# A nanobody against a TPM domain-containing protein from Alcaligenaceae

W111 is the residue to notice on this target. It is a large aromatic side chain on a helix, right beside the strand that carries I98, I99 and A100. Around it lie a greasy helical patch (L68, F71), a second tryptophan in a loop (W77) and a scatter of charge: E65, E69, R73, D101, R102 and E105. A binder here has to satisfy both the oil and the charge.

The target is a TPM domain-containing protein from Alcaligenaceae, and the binder is a nanobody, a single antibody domain that makes contact mostly through three loops, CDR1, CDR2 and CDR3. Every structure and every outcome below is a model's prediction, not a laboratory result.

Residues are numbered sequentially along each chain as shown, not by an antibody scheme.

Target sequence: MAGNKLINSLGITQLSGVLIKRKYFNDRAVAELESYIRESETKHKAELVVAIETLPPSGQTLSQERALEVFGRLRVWDTPLNSGVLLYINLSVRTIEIIADRGIEVSNASWQSVCSGISTHFAQKQYMIGLKKGIEEITELLAENHMEDIENPEENRLSNKPHFL

Starting nanobody sequence: QVQLVESGGGLVQAGGSLRLSCAASGFNFSLAILGWYRQAPGKEREFVAAIVWSSGSTYYADSVKGRFTISRDNAKNTVYLQMNSLKPEDTAVYYCAVKEFPPGGPSTLYEYWGQGTQVTVSS

Modelled complex:
């Protein structure tokens, strides 16, 4: 029982998320992902934030509750047109959430479809492929369904880098 | 039905204090961010403070940090804004607002606003 307590205190789930990050999200992959997010934002007026968490949520926290906490912490709500969109991913428990602020006019079914596509790729350990395709689908939804033409956009208030939590 | 009812506004001299209250109901608090916004005459509405209900995490605009404190009372479903060291530039209508992440997975947030309460800071 003592050895099991040591293993449980470290958490097998915690280690799996860290190992996934180390294997699939090295510095080169992260730089590629950042460039992909930056290119995506040239095609729409929304502020896309990608957050990737390696550790499981504490206690009995639901995926949606954690995603909303991240939305708050990264100030995704802090845009002039309520145009922030969060793609939240937890690698340890394989959960994917999208939260779009009120100014985004995209159906919940469309968001759910994006997340399902990413999840399918993650099930095959195709993490970067799934993320890139997910960002492409989000980009298409944002370009088709939103944003008055803003000739003088305000300074981008949200980072284009993926946030590892 | 969502209800957000602000109270506690009024006239106060510079350097004084006020406490605003927002009684809230009709949404899932565990999936909500509640906040205070303000709008001065002729200006755009601006963010003041926010609280993630479930965790209690708080966020402030730079202009009010150190002077204002947002807090919540879970038992009364009420959010407070304690405003200290008030300045004439704090004069505005203060609005309570909520952004709700509906249950059921990925979605666009719902947003609801109160009717506002006037705060006037005289010099």
């Amino acid at each position: 029982m003592a050895g099991n307590k040591l293993i449980n205190s470290l958490g097998i789930t915690q280690l799996s998320g860290v190992l996934i990050k180390r294997k699939y999200f090295n510095d080169r992959a992260v730089a590629e992902l950042e460039s992909y997010i930056r290119e995506s934002e040239t095609k729409h007026k929304a502020e896309l934030v990608v957050a990737i968490e390696t550790l499981p949520p504490s206690g009995q926290t639901l995926s949606q509750e954690r995603a909303l906490e991240v939305f708050g912490r990264l100030r995704v709500w802090d845009t002039p047109l309520n145009s922030g969109v969060l793609l939240y991913i937890n690698l340890s428990v394989r959960t994917i959430e999208i939260i779009a602020d009120r100014g985004i006019e995209v159906s919940n079914a469309s968001w759910q479809s994006v997340c399902s596509g990413i999840s399918t790729h993650f099930a095959q350990k195709q993490y970067m492929i799934g993320l890139k395709k997910g960002i492409e689908e989000i980009t298409e939804l944002l370009a088709e369904n939103h944003m008055e033409d803003i000739e003088n956009p305000e300074e981008n208030r949200l980072s284009n880098k993926p946030h590892f939590l | 039905q969502v209800q957000l009812v602000e109270s506690g506004g009024g006239l106060v001299q510079a350097g004084g204090s006020l406490r605003l209250s927002c009684a809230a109901s009709g949404f899932n608090f565990s999936l909500a961010i509640l906040g205070w916004y303000r709008q001065a005459p002729g200006k755009e509405r601006e963010f003041v403070a926010a609280i993630v209900w479930s965790s209690g995490s708080t966020y402030y605009a730079d202009s009010v940090k150190g002077r204002f404190t947002i807090s919540r009372d879970n038992a009364k479903n009420t959010v407070y804004l304690q405003m200290n060291s008030l300045k004439p530039e704090d004069t505005a209508v203060y609005y309570c607002a909520v952004k709700e992440f509906p249950p059921g997975g990925p979605s666009t947030l719902y947003e609801y606003w109160g009717q506002g309460t006037q705060v006037t800071v005289s010099s």

In the starting model, CDR3 does much of the work. The backbone of S107 pairs with the target's I98 and A100, P106 sits against W111, and K99 forms a salt bridge with D101. CDR1 offers L31 and I33 to the helix around L68, while CDR2 places S55, S57 and Y59 near E69, G72 and R73. Each variant below is built on the parent sequence, meaning the best design so far.

1. Against the parent sequence, the I33A, S57N, K99I and F101D variant loses on predicted affinity, by a clear margin. In the parent, I33 in CDR1 touches the target's L68 and F71, S57 in CDR2 hydrogen-bonds to E69, and in CDR3 K99 pairs with D101 while F101 covers Q64, L68 and I99. In the variant the nanobody is modelled on another part of the target, where A33 meets L19, I99 meets I12 and L15, and D101 pairs with K23 and K125. N57 finds no lasting partner. Removing two greasy side chains and a lysine probably weakens the hold on the original site, though the four mutations can't be separated. The parent stays.

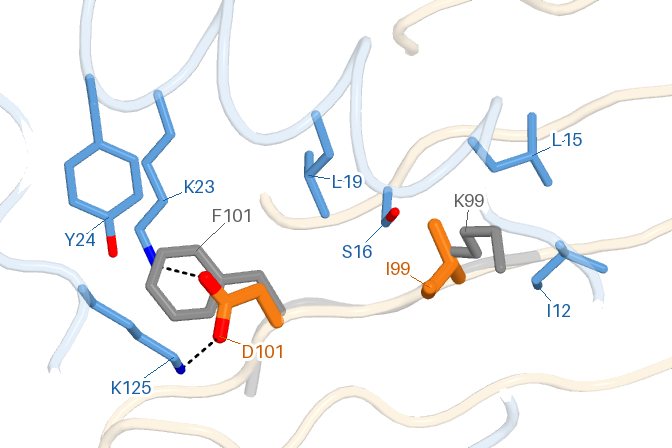
Close-up of F101D and K99I near the target's L15, L19, K23 and K125, with the old binder laid onto the new pose; old side chains are gray, new ones orange and target residues blue. Throughout, dashed lines are the polar contacts of just the one model drawn; the text follows the consensus of the predictions, so the two can differ.

2. Flag on I33E, S57L, F101W and P106N: possible affinity loss, and a large one by prediction. The parent's I33 lies against L68 and F71, F101 against Q64, L68 and I99, and P106 in CDR3 against I98, W111, Q112 and C115. S57 hydrogen-bonds to E69. For the variant, the model can't settle on a reliable binding arrangement, so there are no new contacts to read. A likely contributor is I33E, which would put a negative charge where the target is oily, but the other three mutations could matter as much. The parent carries on unchanged.

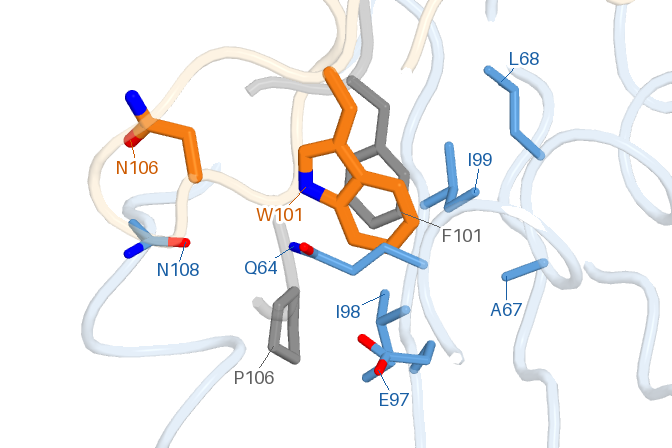
Close-up of F101W and P106N, with the target's Q64, L68, I98, I99 and N108 among the residues drawn.

3. The E111D variant's affinity probably stays level with the parent sequence. Residue 111 is at the far end of CDR3, where the parent's glutamate rests against the target's R102. The shorter aspartate keeps that contact and is modelled in a salt bridge with R102, but it also comes near the target's D101, which carries the same negative charge. The attraction and the repulsion may roughly cancel. With no predicted gain, the parent keeps its glutamate.

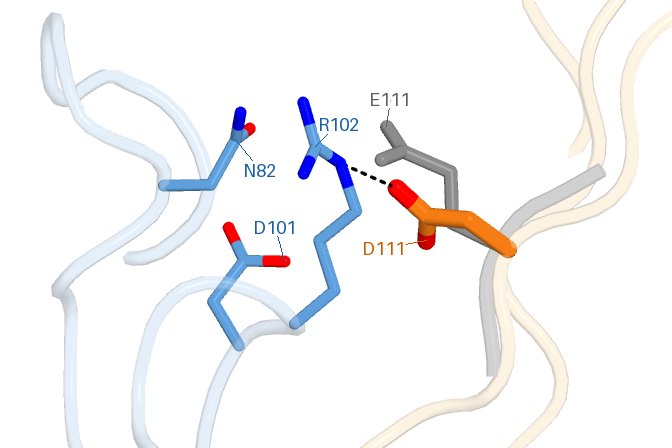
Close-up of E111D beside the target's N82, D101 and R102.

4. Against the parent sequence, the S55N, G105R, S107R and T108V variant loses heavily on predicted affinity. N55 in CDR2 still hydrogen-bonds to E69, and R107 gains a salt bridge with E97 while keeping its backbone bond to A100. The other CDR3 changes look less favorable. The backbone of G105 had bonded to Q64, whereas R105 only grazes N108. T108 had hydrogen-bonded to W111 and to the backbone of V106, whereas V108 makes only loose contacts. Valine's side chain can't hydrogen-bond, which may be part of the cost, although the mutations came together. The parent is kept.

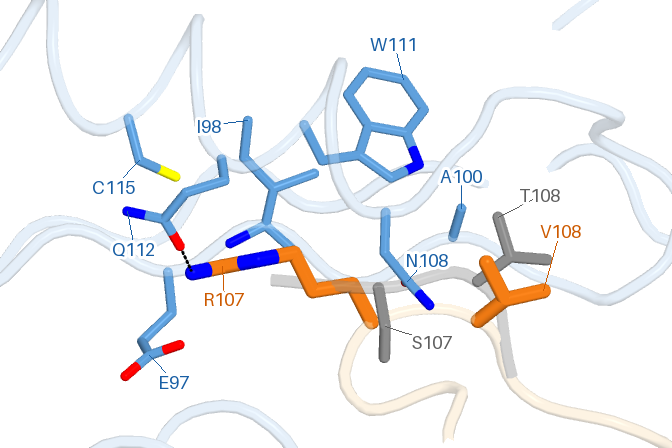
Close-up of S107R and T108V, with the target's E97, I98, A100, N108 and W111 among the residues drawn.

5. Flag on V52T and S107T: possible affinity loss, again predicted to be large. V52 in CDR2 has only a light contact with the target's E69. S107 in CDR3 matters more, because its backbone pairs with I98 and A100 and it also sits against N108. Both mutations look mild on paper, yet the variant has no dependable modelled interface. The contacts therefore don't explain the result, and nothing shows which mutation is responsible. The parent remains in place.

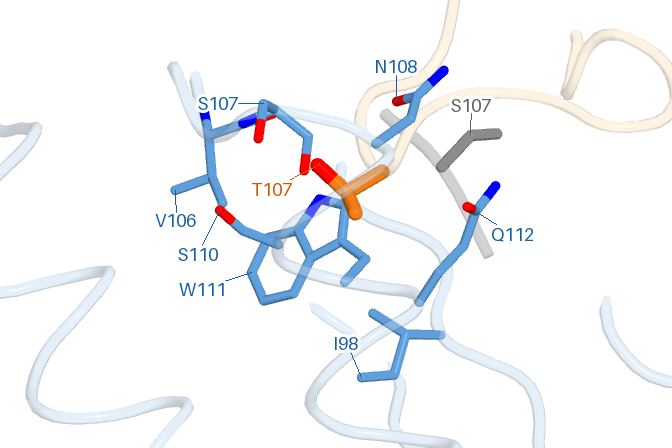
Close-up of S107T, with the variant laid onto the earlier design's pose, near the target's I98, N108, W111 and Q112.

6. The S107Y variant's affinity probably sinks well below the parent sequence. This is surprising from the contacts at position 107 alone. The tyrosine reaches I98, N108, W111 and Q112, more of the target than serine touched, and its backbone still bonds to A100, though no longer to I98. Elsewhere, Y59 loses W77, and the backbones of P102 and G105 let go of Q64. The larger ring may disturb its neighbors more than it helps, but that is only an inference. The parent keeps S107.

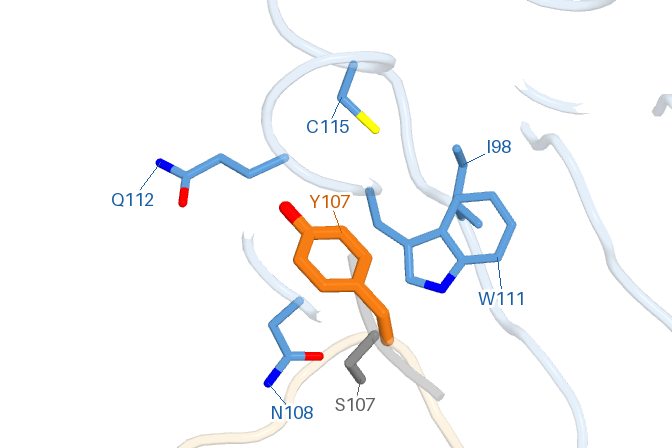
Close-up of S107Y against the target's I98, N108, W111, Q112 and C115.

7. Against the parent sequence, the S57R variant loses on predicted affinity by a large margin. S57 in CDR2 hydrogen-bonds to the target's E69. Arginine might be expected to pair with that glutamate, but the model shows it only brushing E69 and R73, with no salt bridge. Being near R73, which is also positive, may count against it. Small gains in CDR3, where S107 hydrogen-bonds to N108 and T108 meets R102, don't rescue the prediction. S57 stays in the parent.

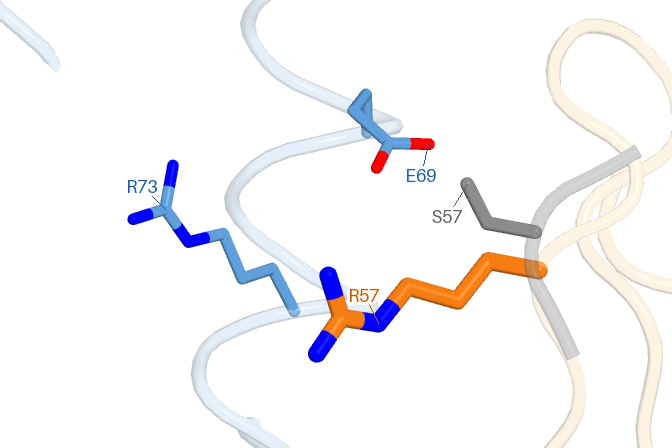
Close-up of S57R beside the target's E69 and R73.

8. Flag on S57A and G104E: possible affinity loss, predicted to be large. S57 gives up its hydrogen bond to E69, since alanine has no polar group to offer and ends with no lasting contact. In CDR3, the backbone of G104 had bonded to Q64; the backbone of E104 bonds to Q112 instead. P103 picks up a backbone bond to Q64 while G105 loses one. The lost polar contact at 57 is a plausible cost, but the bulk and charge brought in at 104 can't be ruled out. The parent is unchanged.

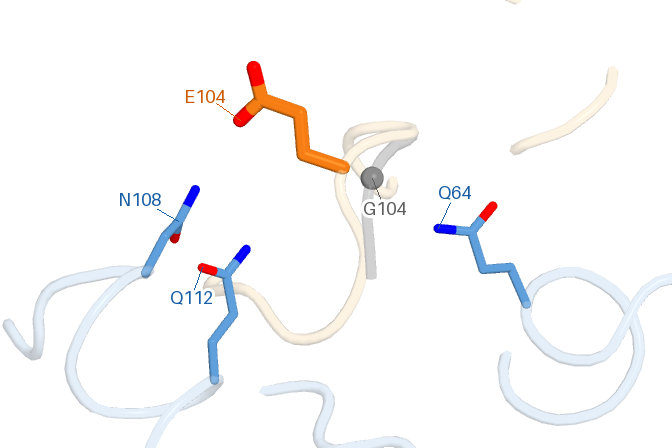
Close-up of G104E near the target's Q64, N108 and Q112.

9. The L31R, K99R, G105I and T108R variant's affinity probably sinks far below the parent sequence. In the parent, L31 in CDR1 rests on Q64 and E65, K99 pairs with D101, the backbone of G105 bonds to Q64, and T108 hydrogen-bonds to W111 and the backbone of V106. The variant yields no trustworthy interface, so none of the replacements can be seen at work. Swapping leucine for a charged side chain and glycine for a bulky one may both be disruptive, but the blame can't be divided. The parent goes forward as it was.

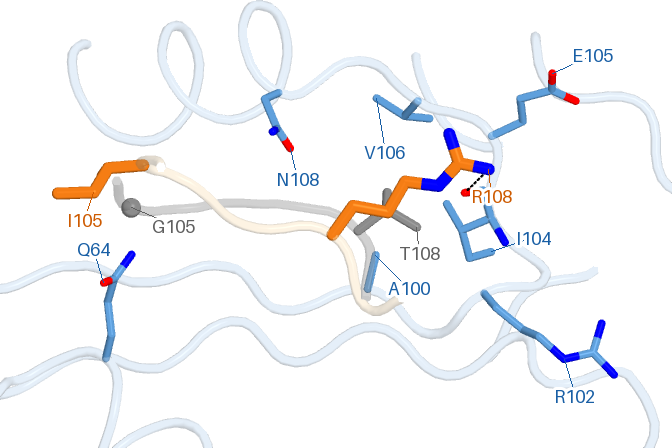
Close-up of T108R and G105I, with the target's Q64, A100, R102, E105 and N108 among the residues drawn.

10. Against the parent sequence, the S57Y and S107Y variant wins on predicted affinity. Y107 makes the same contacts as when it was tried alone, with I98, N108, W111 and Q112 and a backbone bond to A100. What is new is Y57, which exchanges serine's hydrogen bond to E69 for broad contact with E69, G72 and R73. V52 now also meets L68 and E69, and S54 meets E65. Since S107Y alone was predicted to do badly, Y57 appears to make the difference in this pairing, perhaps because its ring covers more surface. Both tyrosines enter the new parent.

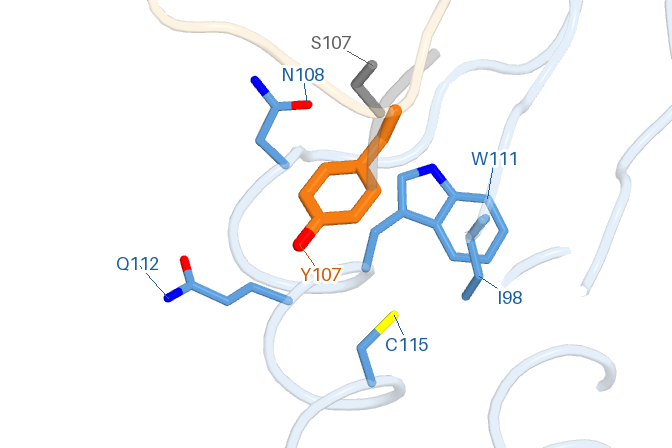
Close-up of S107Y against the target's I98, N108, W111, Q112 and C115.

11. Flag on S55A and Y107W: possible affinity loss, a large one by prediction. In the new parent, S55 sits against the target's E69, and Y107 covers I98, N108, W111 and Q112 while its backbone bonds to A100. The variant has no interface the model can stand behind. Tryptophan is bulkier than tyrosine and lacks its hydroxyl, so it may fit less well beside W111, but S55A changed at the same time. The parent retains S55 and Y107.

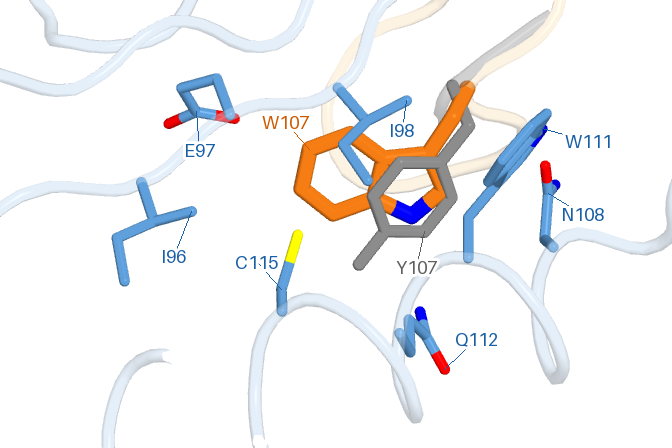
Close-up of Y107W, with the target's I98, N108, W111, Q112 and C115 among the residues drawn.

12. The L31Y and I33N variant's affinity probably sinks far below the parent sequence. Both positions are in CDR1. L31 had touched Q64, E65 and L68, but Y31 keeps only E65. I33 had rested on L68 and F71, while N33 instead hydrogen-bonds to the backbone of L68. The whole nanobody shifts in the model, and V52, S54 and S55 in CDR2 lose contacts with L68, E65 and E69. Putting a polar side chain beside greasy ones is a likely weakness, though Y31 may share the blame. The parent holds.

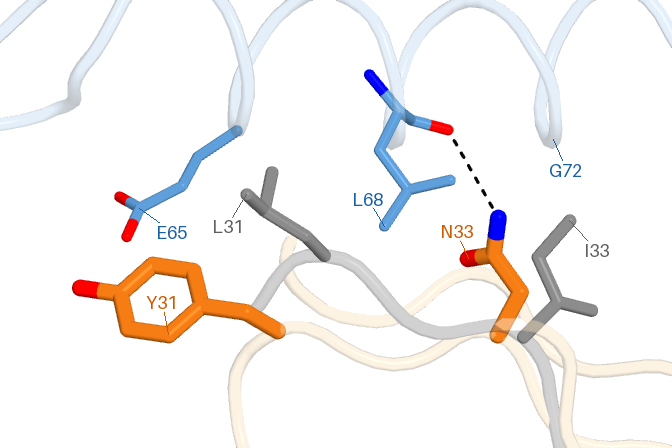
Close-up of L31Y and I33N near the target's E65, L68 and G72, with the old binder laid onto the new pose.

13. Against the parent sequence, the P102G variant wins on predicted affinity. Residue 102 is in CDR3, but in the current parent its proline has no lasting contact with the target, and neither does the glycine that replaces it. The contacts therefore don't explain the gain. Glycine is more flexible than proline, so the loop may settle more easily, but nothing in the model confirms this. G102 joins the parent.

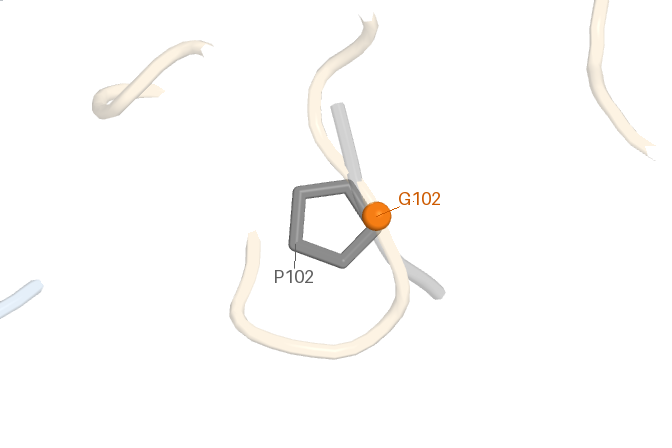
Close-up of P102G, with no target residue close enough to be drawn.

14. Flag on V52I and Y59I: possible affinity loss, predicted to be clear rather than extreme. Both are in CDR2. V52 had touched L68 and E69; I52 touches E69 and G72. I59 keeps the tyrosine's contacts with G72 and W77, but without an aromatic ring or a hydroxyl. Nearby, L31 loses L68, I33 loses F71 and S54 loses E65. The missing ring beside W77 may matter, although V52I could equally be behind the changes. The parent keeps both residues.

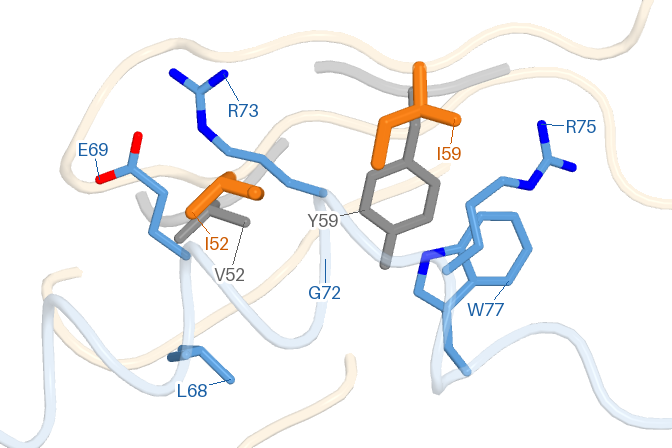
Close-up of V52I and Y59I, with the target's L68, E69, G72 and W77 among the residues drawn.

15. The L31V, V52I, G104A and Y107R variant's affinity probably sinks far below the parent sequence. Before the change, L31 rests on Q64, E65 and L68, V52 on L68 and E69, the backbone of G104 bonds to N108, and Y107 spreads over I98, N108, W111 and Q112. Afterward, the model offers no interface worth interpreting. Replacing tyrosine with a charged, non-aromatic arginine beside W111 is the most drastic of the four and may weigh most, but they weren't tested apart. The parent stands.

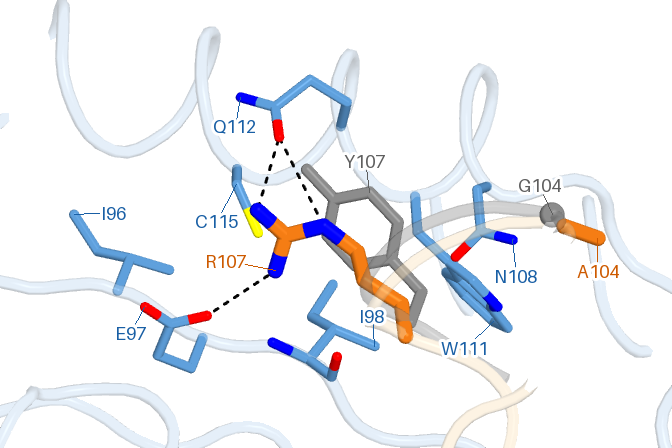
Close-up of Y107R and G104A, with the target's E97, I98, N108, W111 and Q112 among the residues drawn.

16. Against the parent sequence, the S30H, F101L, G105N and T108K variant wins on predicted affinity. H30 in CDR1 keeps serine's hydrogen bond to E65 and adds contact with it. The other three are in CDR3. L101 meets Q64 and I99 where F101 met L68 and I99. N105 hydrogen-bonds to the backbone of V106 and rests on N108, which G105 only grazed. K108 replaces a loosely placed threonine with a salt bridge to E105, a hydrogen bond to the backbone of I104 and contact with R102. The new polar and charged partners probably help, but credit belongs to the set. All four enter the parent.

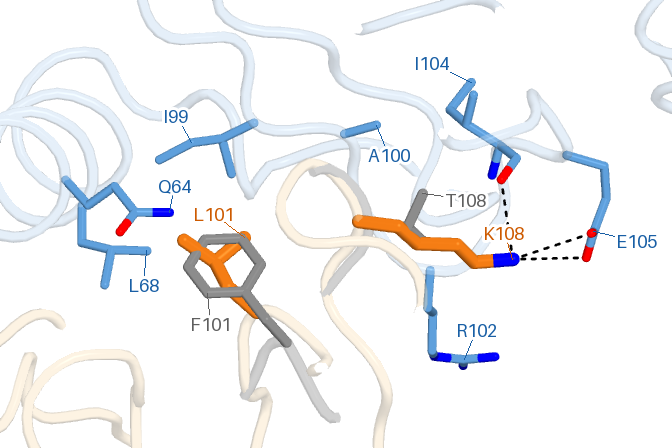
Close-up of T108K and F101L, with the target's Q64, I99, R102, I104 and E105 among the residues drawn.

17. Flag on L31G, S55E, N105E and L109A: possible affinity loss, predicted to be clear. E55 forms salt bridges with the target's R66 and R73, but it also crowds E69, which shares its negative charge. G31 makes only faint contact where leucine met Q64. E105 loses the hydrogen bond to V106's backbone. A109, late in CDR3, keeps backbone pairing with A100 but gives up leucine's contact with F71, I99 and D101. Less greasy surface is a reasonable explanation, shared among mutations that can't be separated. The parent is retained.

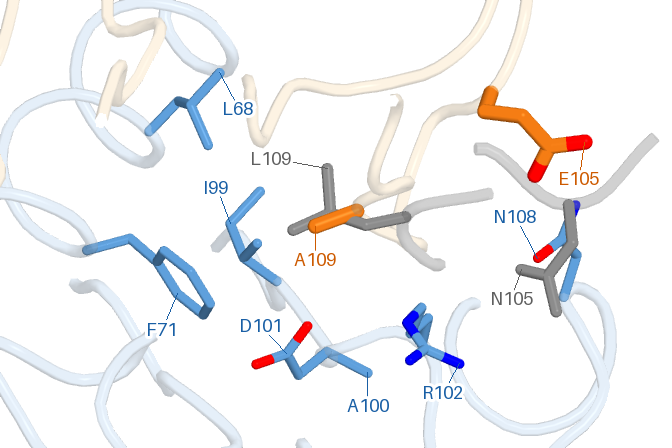
Close-up of L109A and N105E, with the target's F71, I99, D101 and N108 among the residues drawn.

18. The Y59L variant's affinity probably sinks below the parent sequence, by a clear margin. Y59 in CDR2 lies against G72 and W77; L59 keeps G72 but loses W77. K99 moves onto W77, while V52 lets go of L68 and Y57 of G72. Leucine is greasy but not aromatic, so it may be a poorer partner for the tryptophan. Here the mutation stands alone, so the predicted loss belongs to it. The parent keeps Y59.

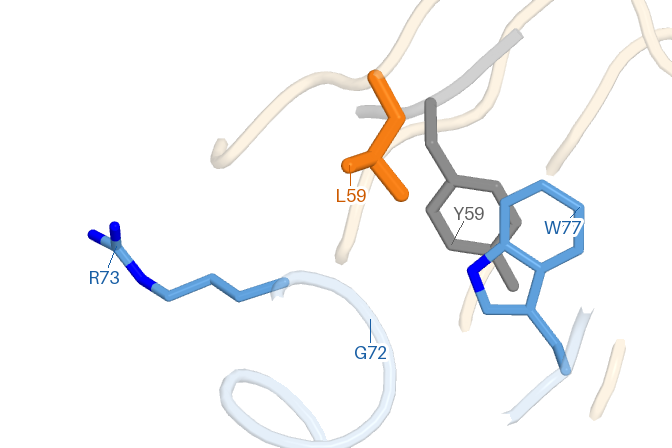
Close-up of Y59L beside the target's G72, R73 and W77.

The best design overall is therefore the variant that brought in S30H, F101L, G105N and T108K on top of S57Y, S107Y and P102G. It is predicted to bind far better than the starting nanobody, through a confidently modelled interface.

Final nanobody sequence: QVQLVESGGGLVQAGGSLRLSCAASGFNFHLAILGWYRQAPGKEREFVAAIVWSSGYTYYADSVKGRFTISRDNAKNTVYLQMNSLKPEDTAVYYCAVKELGPGNPYKLYEYWGQGTQVTVSS

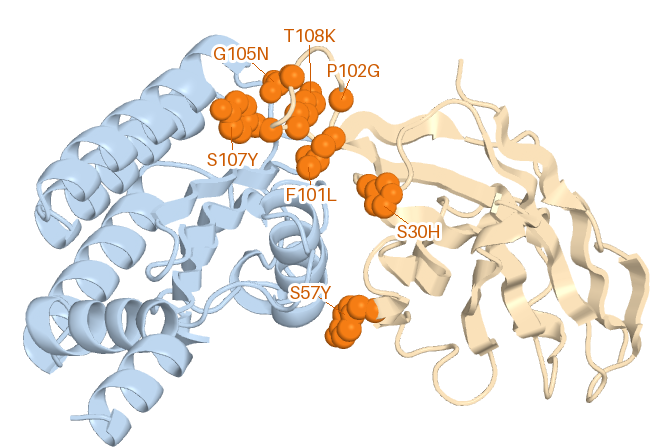
The whole final complex, with the target in pale blue, the binder in pale orange and the side chains that differ from the start shown as orange spheres.

What does this target want from a binder? The predictions favor greasy side chains facing the helix around L68 and F71. That means leucine at binder position 31, isoleucine at 33 and leucine at 109. Every replacement tried at these positions went with a predicted loss, though always alongside other mutations.

In CDR2, the predictions favor aromatic side chains. Tyrosine at 59 has the firmest support, since leucine alone lowered the prediction and isoleucine did so in company. Tyrosine at 57 looks valuable beside E69, G72 and R73, while arginine there was costly by itself. Serine at 55 is best left small and uncharged, as far as grouped mutations can show.

In CDR3, tyrosine at 107 suits the surface around I98 and W111, but only together with Y57; alone it was predicted to hurt. Threonine, arginine and tryptophan there all appeared in losing groups. Lysine at 108 can pair with E105 and asparagine at 105 can bond to V106's backbone, both within a winning set. A positive charge at 108 is no guarantee, since arginine there was part of a failed group. Lysine at 99 is worth keeping for D101, and an acid at 111 for R102, with aspartate and glutamate predicted about equal. Glycine at 102 helps for reasons the contacts don't reveal.

The main things to avoid are acidic or polar side chains facing the greasy helix, added negative charge beside E69, and loss of the aromatic ring near W77.